# Editing a minibinder against a bacterial ferredoxin

The target is a bacterial ferredoxin: MSEFIKLDIDLDTCLGIKKCGECIRVCPVNIFISNVDYPKIVEANEDECTLCNLCLQGCEVDAITIHKLYEE

The starting minibinder: NKRRRRMKRKLLRRARRIVQHARRHAKASHSSKEMRQLIIALGEFKKLLQKKFGMSDKEAMEIVKELIRSIINSDLHLYQMNELIRIVKWIPN

Structure prediction before any mutation:
Amino acid sequence: MSEFIKLDIDLDTCLGIKKCGECIRVCPVNIFISNVDYPKIVEANEDECTLCNLCLQGCEVDAITIHKLYEE
Amino acid sequence: NKRRRRMKRKLLRRARRIVQHARRHAKASHSSKEMRQLIIALGEFKKLLQKKFGMSDKEAMEIVKELIRSIINSDLHLYQMNELIRIVKWIPN
């Protein structure tokens, strides 16, 4: 369970890996991995998010949300 | 106490990842105002590490050295320092 950062992917909005997959390619700390046809979040890596925003910039359908748990 | 040690470890790992992957971010713009703010934030972060986690000055300086290098290389953004500070303040005593 992450302590600082929680990521969310709207799988209904996501285009899937065959058409996209940009979040997997751009994340420097490997938060996103291939799970059949869709990306999956590696929870163990969520807290290492650098807030670089590369995944947000790369997701053209805005399926990704970054939650900062320390902002409540 | 275990939770605080876990959160310290995760915070320090995150700081290391920011430094490690800094070159994959857009280069930071360091106006004189932003550079001043970065130096202030770095000092605050160091003091918070010592106060919150009981780090020695030597321990805290080792953590800060990597952040200083990133500032000199224009790889570290002010918002990244501010996020680290917000996390340290948020962690329970």

All structures and outcomes here are computed predictions, assessed at the interface rather than measured.

1. L11F with I91M ranks lower than the starting design, which remains the incumbent. Binder Leu11, in helix 1, and Ile91, in a loop after helix 4, both rest against target Phe4. The variant cannot be placed reliably on the target, so it is unclear how either new side chain would fit.

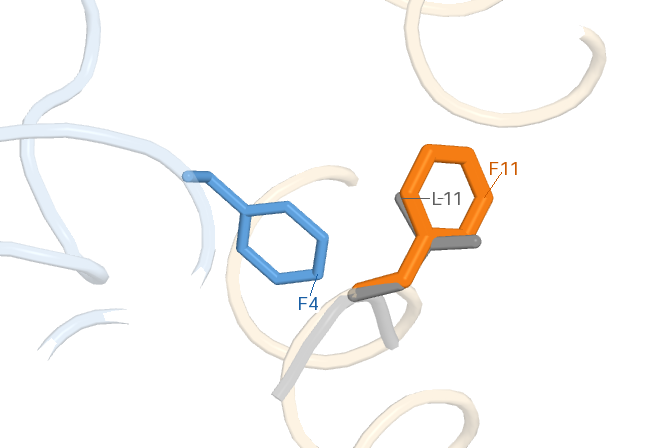
L11F beside target Phe4, with the old side chain in gray, the new one in orange and the target in blue. Each close-up shows one of several predicted models, with close polar atoms joined by dashes; a bond that most other predictions lack is treated as absent in the text.

2. Q80L ranks lower. Binder Gln80, in helix 4, only grazes target Thr50, and leucine finds no stable partner. Binder Arg3 gains a salt bridge to target Glu3, but binder Glu83 loses its close fit against target Lys68 and Tyr70. The cost may therefore be indirect.

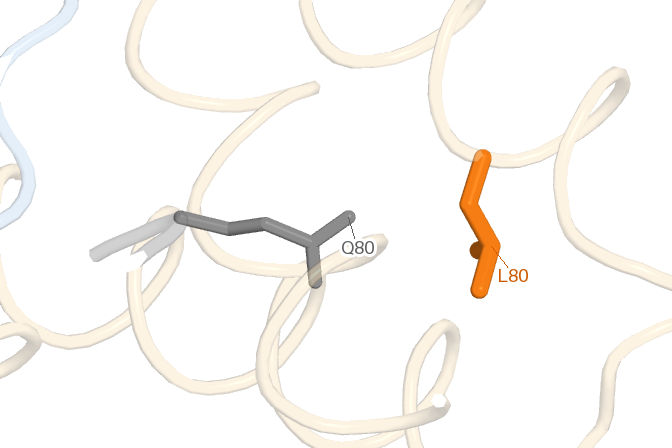
Q80L, with the old binder overlaid on the new pose and no target residue near enough to draw.

3. Together, M7H, R13N and R86Q rank far lower. In the incumbent, Met7 lies against target Glu3, while Arg13 and Arg86 form salt bridges to target Glu48 and Glu71. No dependable pose emerges for the variant. Removing positive charge opposite these acidic residues is a plausible cause, though the edits cannot be separated.

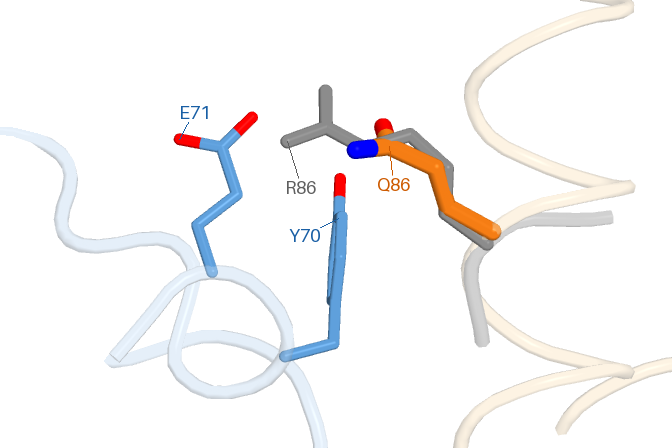
R86Q with target Tyr70 and Glu71.

4. I91M alone ranks lower. Binder Ile91 touches target Phe4, and with methionine the placement becomes uncertain. Both side chains are hydrophobic, so the compact, branched shape of isoleucine may be what matters. This edit could also account for the first variant's result without any contribution from L11F.

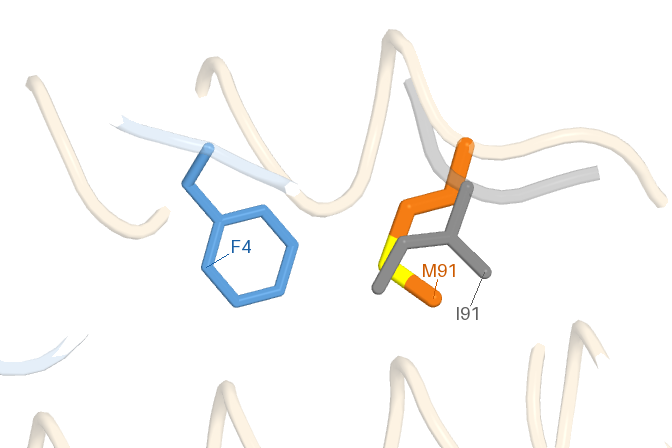
I91M with target Phe4.

5. With R17F, the design ranks lower. Binder Arg17, in helix 1, lies against target Val29 and Glu48 and pairs with the latter's charge. Phenylalanine could offer a nonpolar surface but cannot form that salt bridge, which may explain why the prediction settles on no clear arrangement.

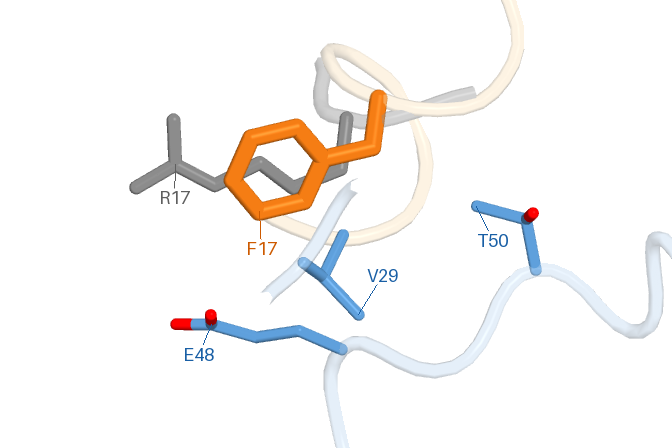
R17F with target Val29, Glu48 and Thr50.

6. The pair I18V and W90N ranks far lower. Binder Ile18 meets target Thr50, and binder Trp90, in helix 4, spreads across target Phe4, Leu69 and Tyr70. Both replacements are smaller, and asparagine is polar as well. The variant's pose is unreliable; lost hydrophobic surface is a likely reason, but neither edit can be singled out.

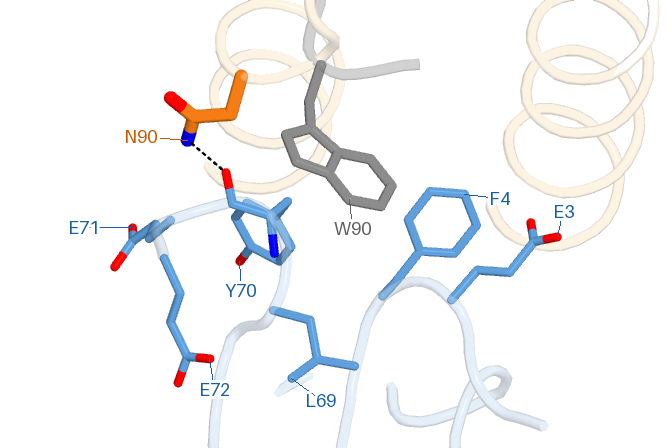
W90N with the surrounding target residues, including Phe4, Leu69 and Tyr70.

7. L11A with R14E ranks far lower. Binder Leu11 contacts target Phe4, while binder Arg14 leans on target Glu48 and donates a hydrogen bond to the backbone of target Cys49. Alanine has little reach, and glutamate replaces a donor with a negative charge beside an acidic patch. Either change might explain the lack of a trustworthy pose.

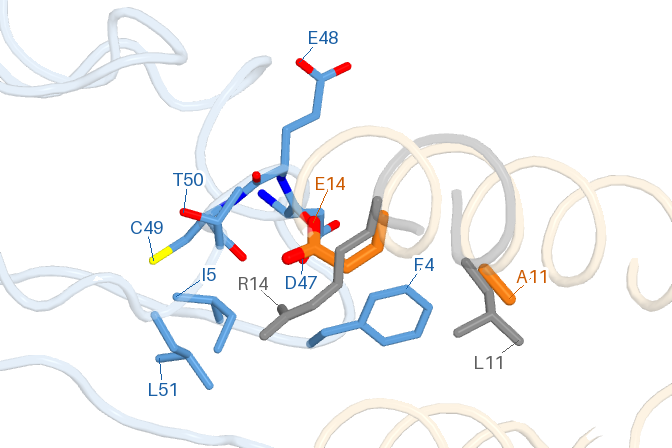
R14E and L11A overlaid on the earlier design's pose, near target Phe4, Asp47, Glu48 and Cys49.

8. A variant carrying R13F, R14W and R24E ranks far lower. In the incumbent's first helix, Arg13 pairs with target Glu48, and Arg14 and Arg24 hydrogen-bond to the backbone of target Cys49 and Val26, respectively. The new contacts cannot be established. Trading flexible cations for aromatic rings and an acid probably suits this polar, negatively charged surface poorly.

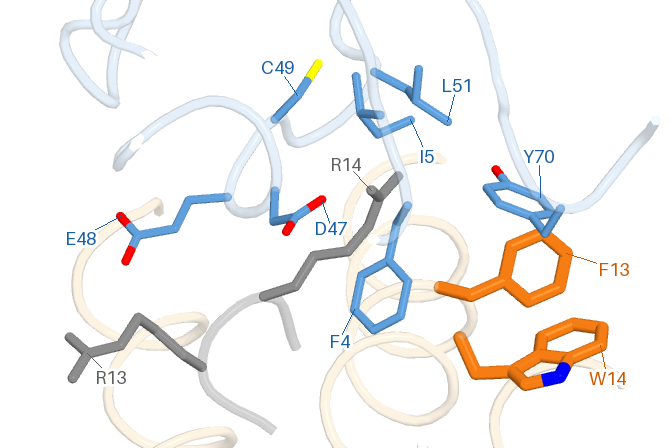
R14W and R13F overlaid on the earlier design's pose, near target Asp47, Glu48 and Cys49.

9. R17Y combined with Y79K ranks lower. Tyrosine, like phenylalanine before it, cannot preserve binder Arg17's salt bridge to target Glu48. The other edit removes binder Tyr79, in helix 4, which rests on target Leu51 and hydrogen-bonds to its backbone. The pose is again uncertain, and either loss could contribute.

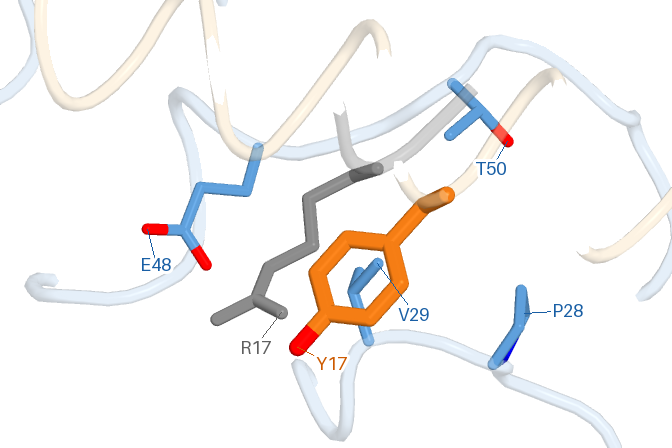
R17Y with target Pro28, Val29, Glu48 and Thr50.

10. H21F ranks about level with the incumbent and is not retained. Binder His21, in helix 1, touches target Pro28 and hydrogen-bonds to its backbone; phenylalanine instead meets target Cys52. As the pose shifts, binder Glu44 reaches target Leu51, while binder Glu83 loses that contact and its salt bridge to target Lys68. Gains and losses appear to balance.

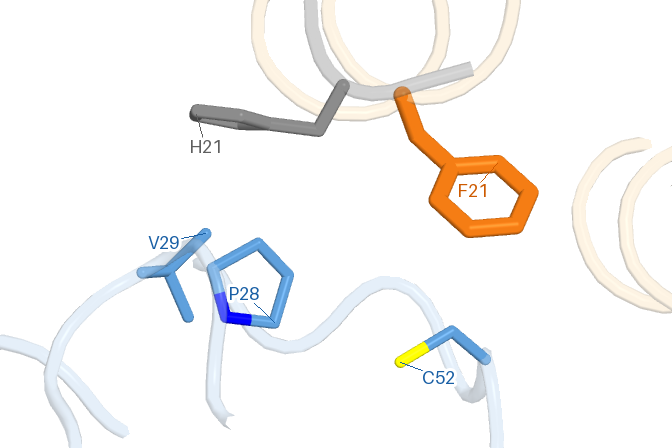
H21F with target Pro28, Val29 and Cys52.

11. R14K with K89R ranks higher and becomes the incumbent. Binder Lys14 gives up arginine's contact with target Glu48, but keeps the hydrogen bond to the target's Cys49 backbone and adds one to that of Asp47. Its compact ammonium group may suit these neighboring carbonyls. Binder position 89, in helix 4, has no lasting target contact with either side chain. The pose also moves, so that binder Glu44, in helix 2, replaces Glu83 against target Leu51 and Lys68. The contacts point toward Lys14, but neither edit is tested alone.

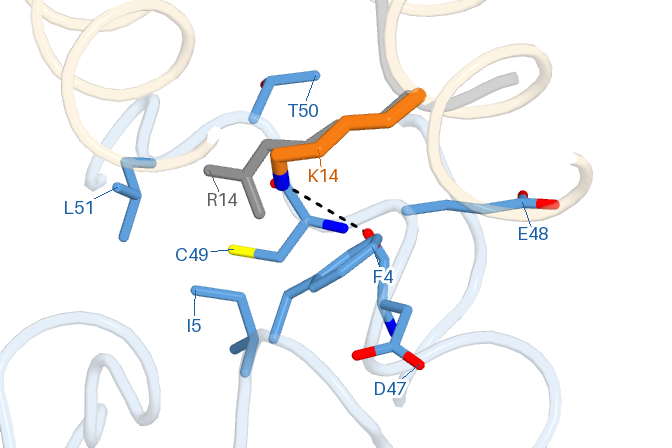
R14K with nearby target residues, including Asp47, Glu48 and Cys49.

12. Adding K8L ranks higher still, giving a new incumbent. Neither lysine nor leucine at this helix 1 position engages the target consistently, so direct contacts do not explain the gain. The pose shifts again: binder Gln80 hydrogen-bonds to the backbone of target Thr50, and binder Glu83 returns to target Leu51 and Lys68 in place of Glu44. Leucine may act through the binder's own fold.

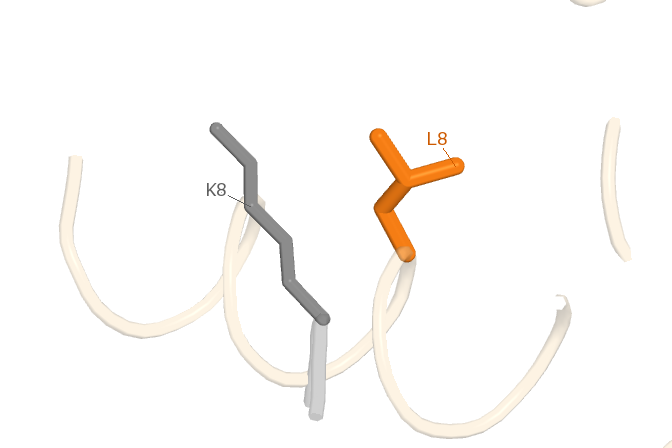
K8L, with no target residue close enough to show.

13. The combination of R3K, L11K and Q80M ranks far lower. In the incumbent, Arg3 forms a salt bridge to target Glu3, Leu11 meets target Phe4, and Gln80 bonds to the target's Thr50 backbone while touching Leu51. Lysine preserves the charge at position 3, but brings charge to a hydrophobic contact at 11, and methionine lacks glutamine's hydrogen-bonding amide. Without a credible pose, these remain possible explanations.

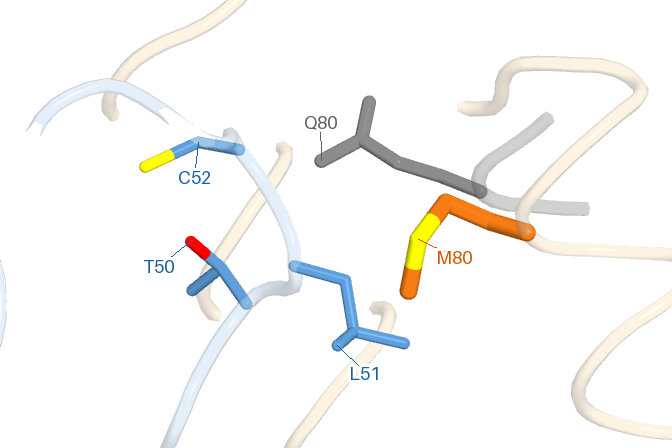
Q80M with target Thr50, Leu51 and Cys52.

14. R86N with I87W ranks far lower. In helix 4, binder Arg86 lies against target Tyr70, and binder Ile87 against target Phe4 and Tyr70. Neither replacement maintains contact. The binder repositions, gaining a salt bridge from its Glu44 to target Lys68 but losing the bond from its Gln80 to target Thr50. Asparagine may be too short for this site, or tryptophan too bulky.

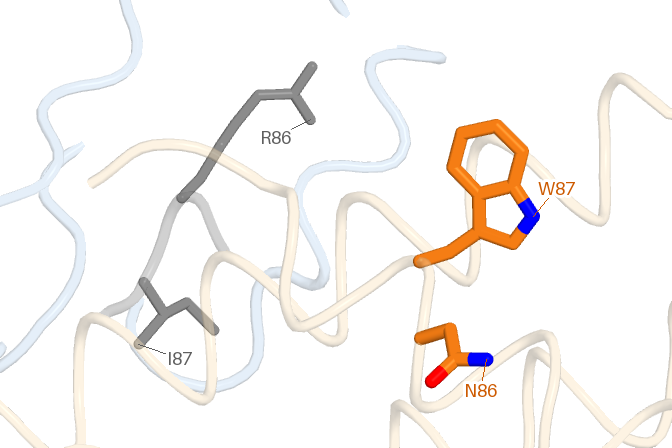
I87W and R86N, with the old binder overlaid on the new pose and no target residue within drawing range.

15. On its own, I18S ranks lower. Binder Ile18 sits snugly against target Thr50, whereas serine scarcely reaches it. Threonine has a methyl group as well as a hydroxyl, and the result suggests that it is better served here by a sizable nonpolar neighbor than by a small polar one.

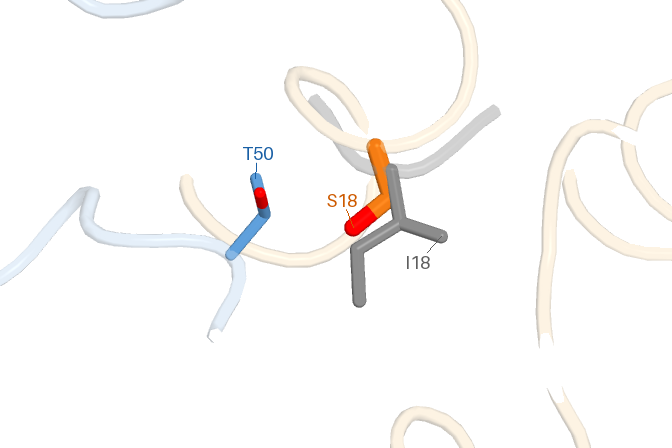
I18S with target Thr50.

16. Q37M, I40N and A41Q together rank higher, and this variant takes over as incumbent. None of the original residues, all in binder helix 2, has a persistent target contact. Now Met37 lies against target Cys52 and Leu54, Asn40 hydrogen-bonds to the backbone of target Leu51, and Gln41 hydrogen-bonds to target Thr50 while touching Cys52. In the shifted pose, binder Glu44 regains target Leu51 and Lys68, and binder Lys14 meets target Phe4 as Leu11 leaves it. A flexible hydrophobic side chain and a pair of amides seem well matched to this mixture of nonpolar surface and polar groups, although the credit belongs to the set.

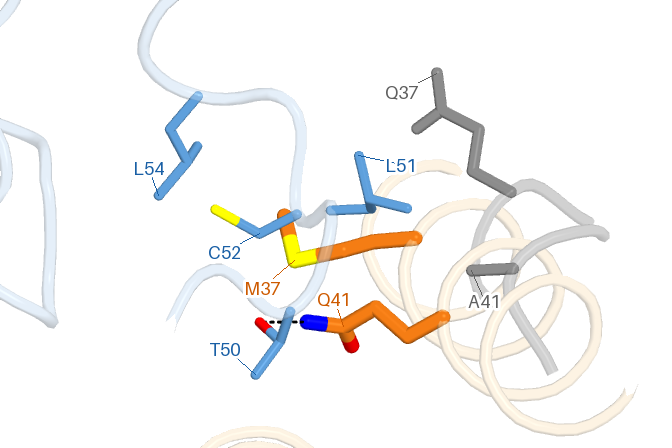
A41Q and Q37M with target Thr50, Leu51, Cys52 and Leu54, the old binder overlaid on the new pose.

17. E44K ranks lower, leaving the incumbent in place. Binder Glu44 fits against target Leu51, forms a salt bridge to target Lys68 and hydrogen-bonds to target Tyr70, despite lying near the like charge of target Glu71. Lysine keeps none of these contacts. The pose changes, and binder Met37 also loses target Cys52 and Leu54. The pairing with Lys68 apparently matters more than any repulsion from Glu71.

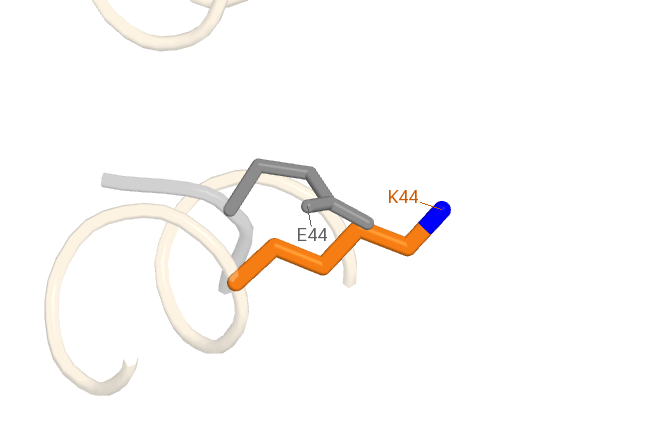
E44K, with the old binder overlaid on the new pose and no target residue close enough to appear.

The best design is variant 16, which carries K8L, R14K, Q37M, I40N, A41Q and K89R. It ranks far higher than the start, and its interface is predicted with confidence.

Its sequence is: NKRRRRMLRKLLRKARRIVQHARRHAKASHSSKEMRMLINQLGEFKKLLQKKFGMSDKEAMEIVKELIRSIINSDLHLYQMNELIRIVRWIPN

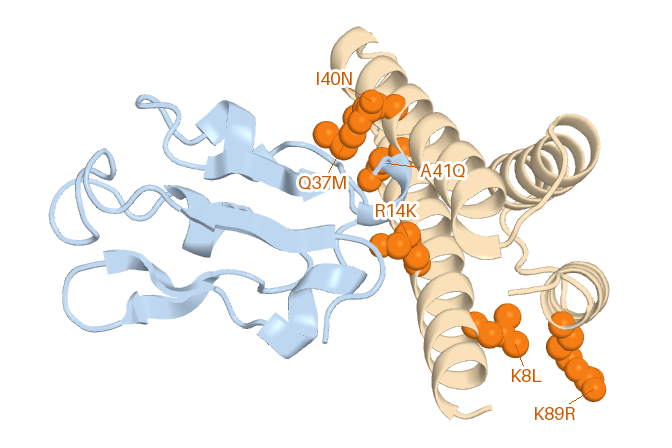
The final complex, with the target in pale blue, the binder in pale orange and the side chains that differ from the start as orange spheres.

The predictions favor an interface carried by binder helices 1 and 2, with helix 2 occupying the surface that helix 4 originally met. Along helix 1, they favor long, positively charged side chains: Arg3 for target Glu3, Lys10 for target Asp47, and Arg13 and Arg17 for target Glu48. Lys14 serves as a donor to the target backbone at Asp47 and Cys49.

Nonpolar contacts complete the predicted fit. Binder Ile18 covers target Thr50, Met37 covers target Cys52 and Leu54, and Met7, Leu48 and Phe53 gather around target Phe4, with Leu48 also reaching target Tyr70. In helix 2, the preferred design places amides at 40 and 41 for target Leu51's backbone and Thr50, an acid at 44 for target Lys68 and Tyr70, and lysine at 47 for target Glu71.

The single edits argue against an aromatic ring in place of Arg17, a small polar residue at 18 and a positive charge at 44. Less directly, the combined edits caution against acidic or bulky aromatic residues at 13 or 14 where those were tried, and against removing cover from target Phe4 and Tyr70. Overall, the predictions favor matching charge locally: positive toward the target's acidic residues, and negative opposite its Lys68.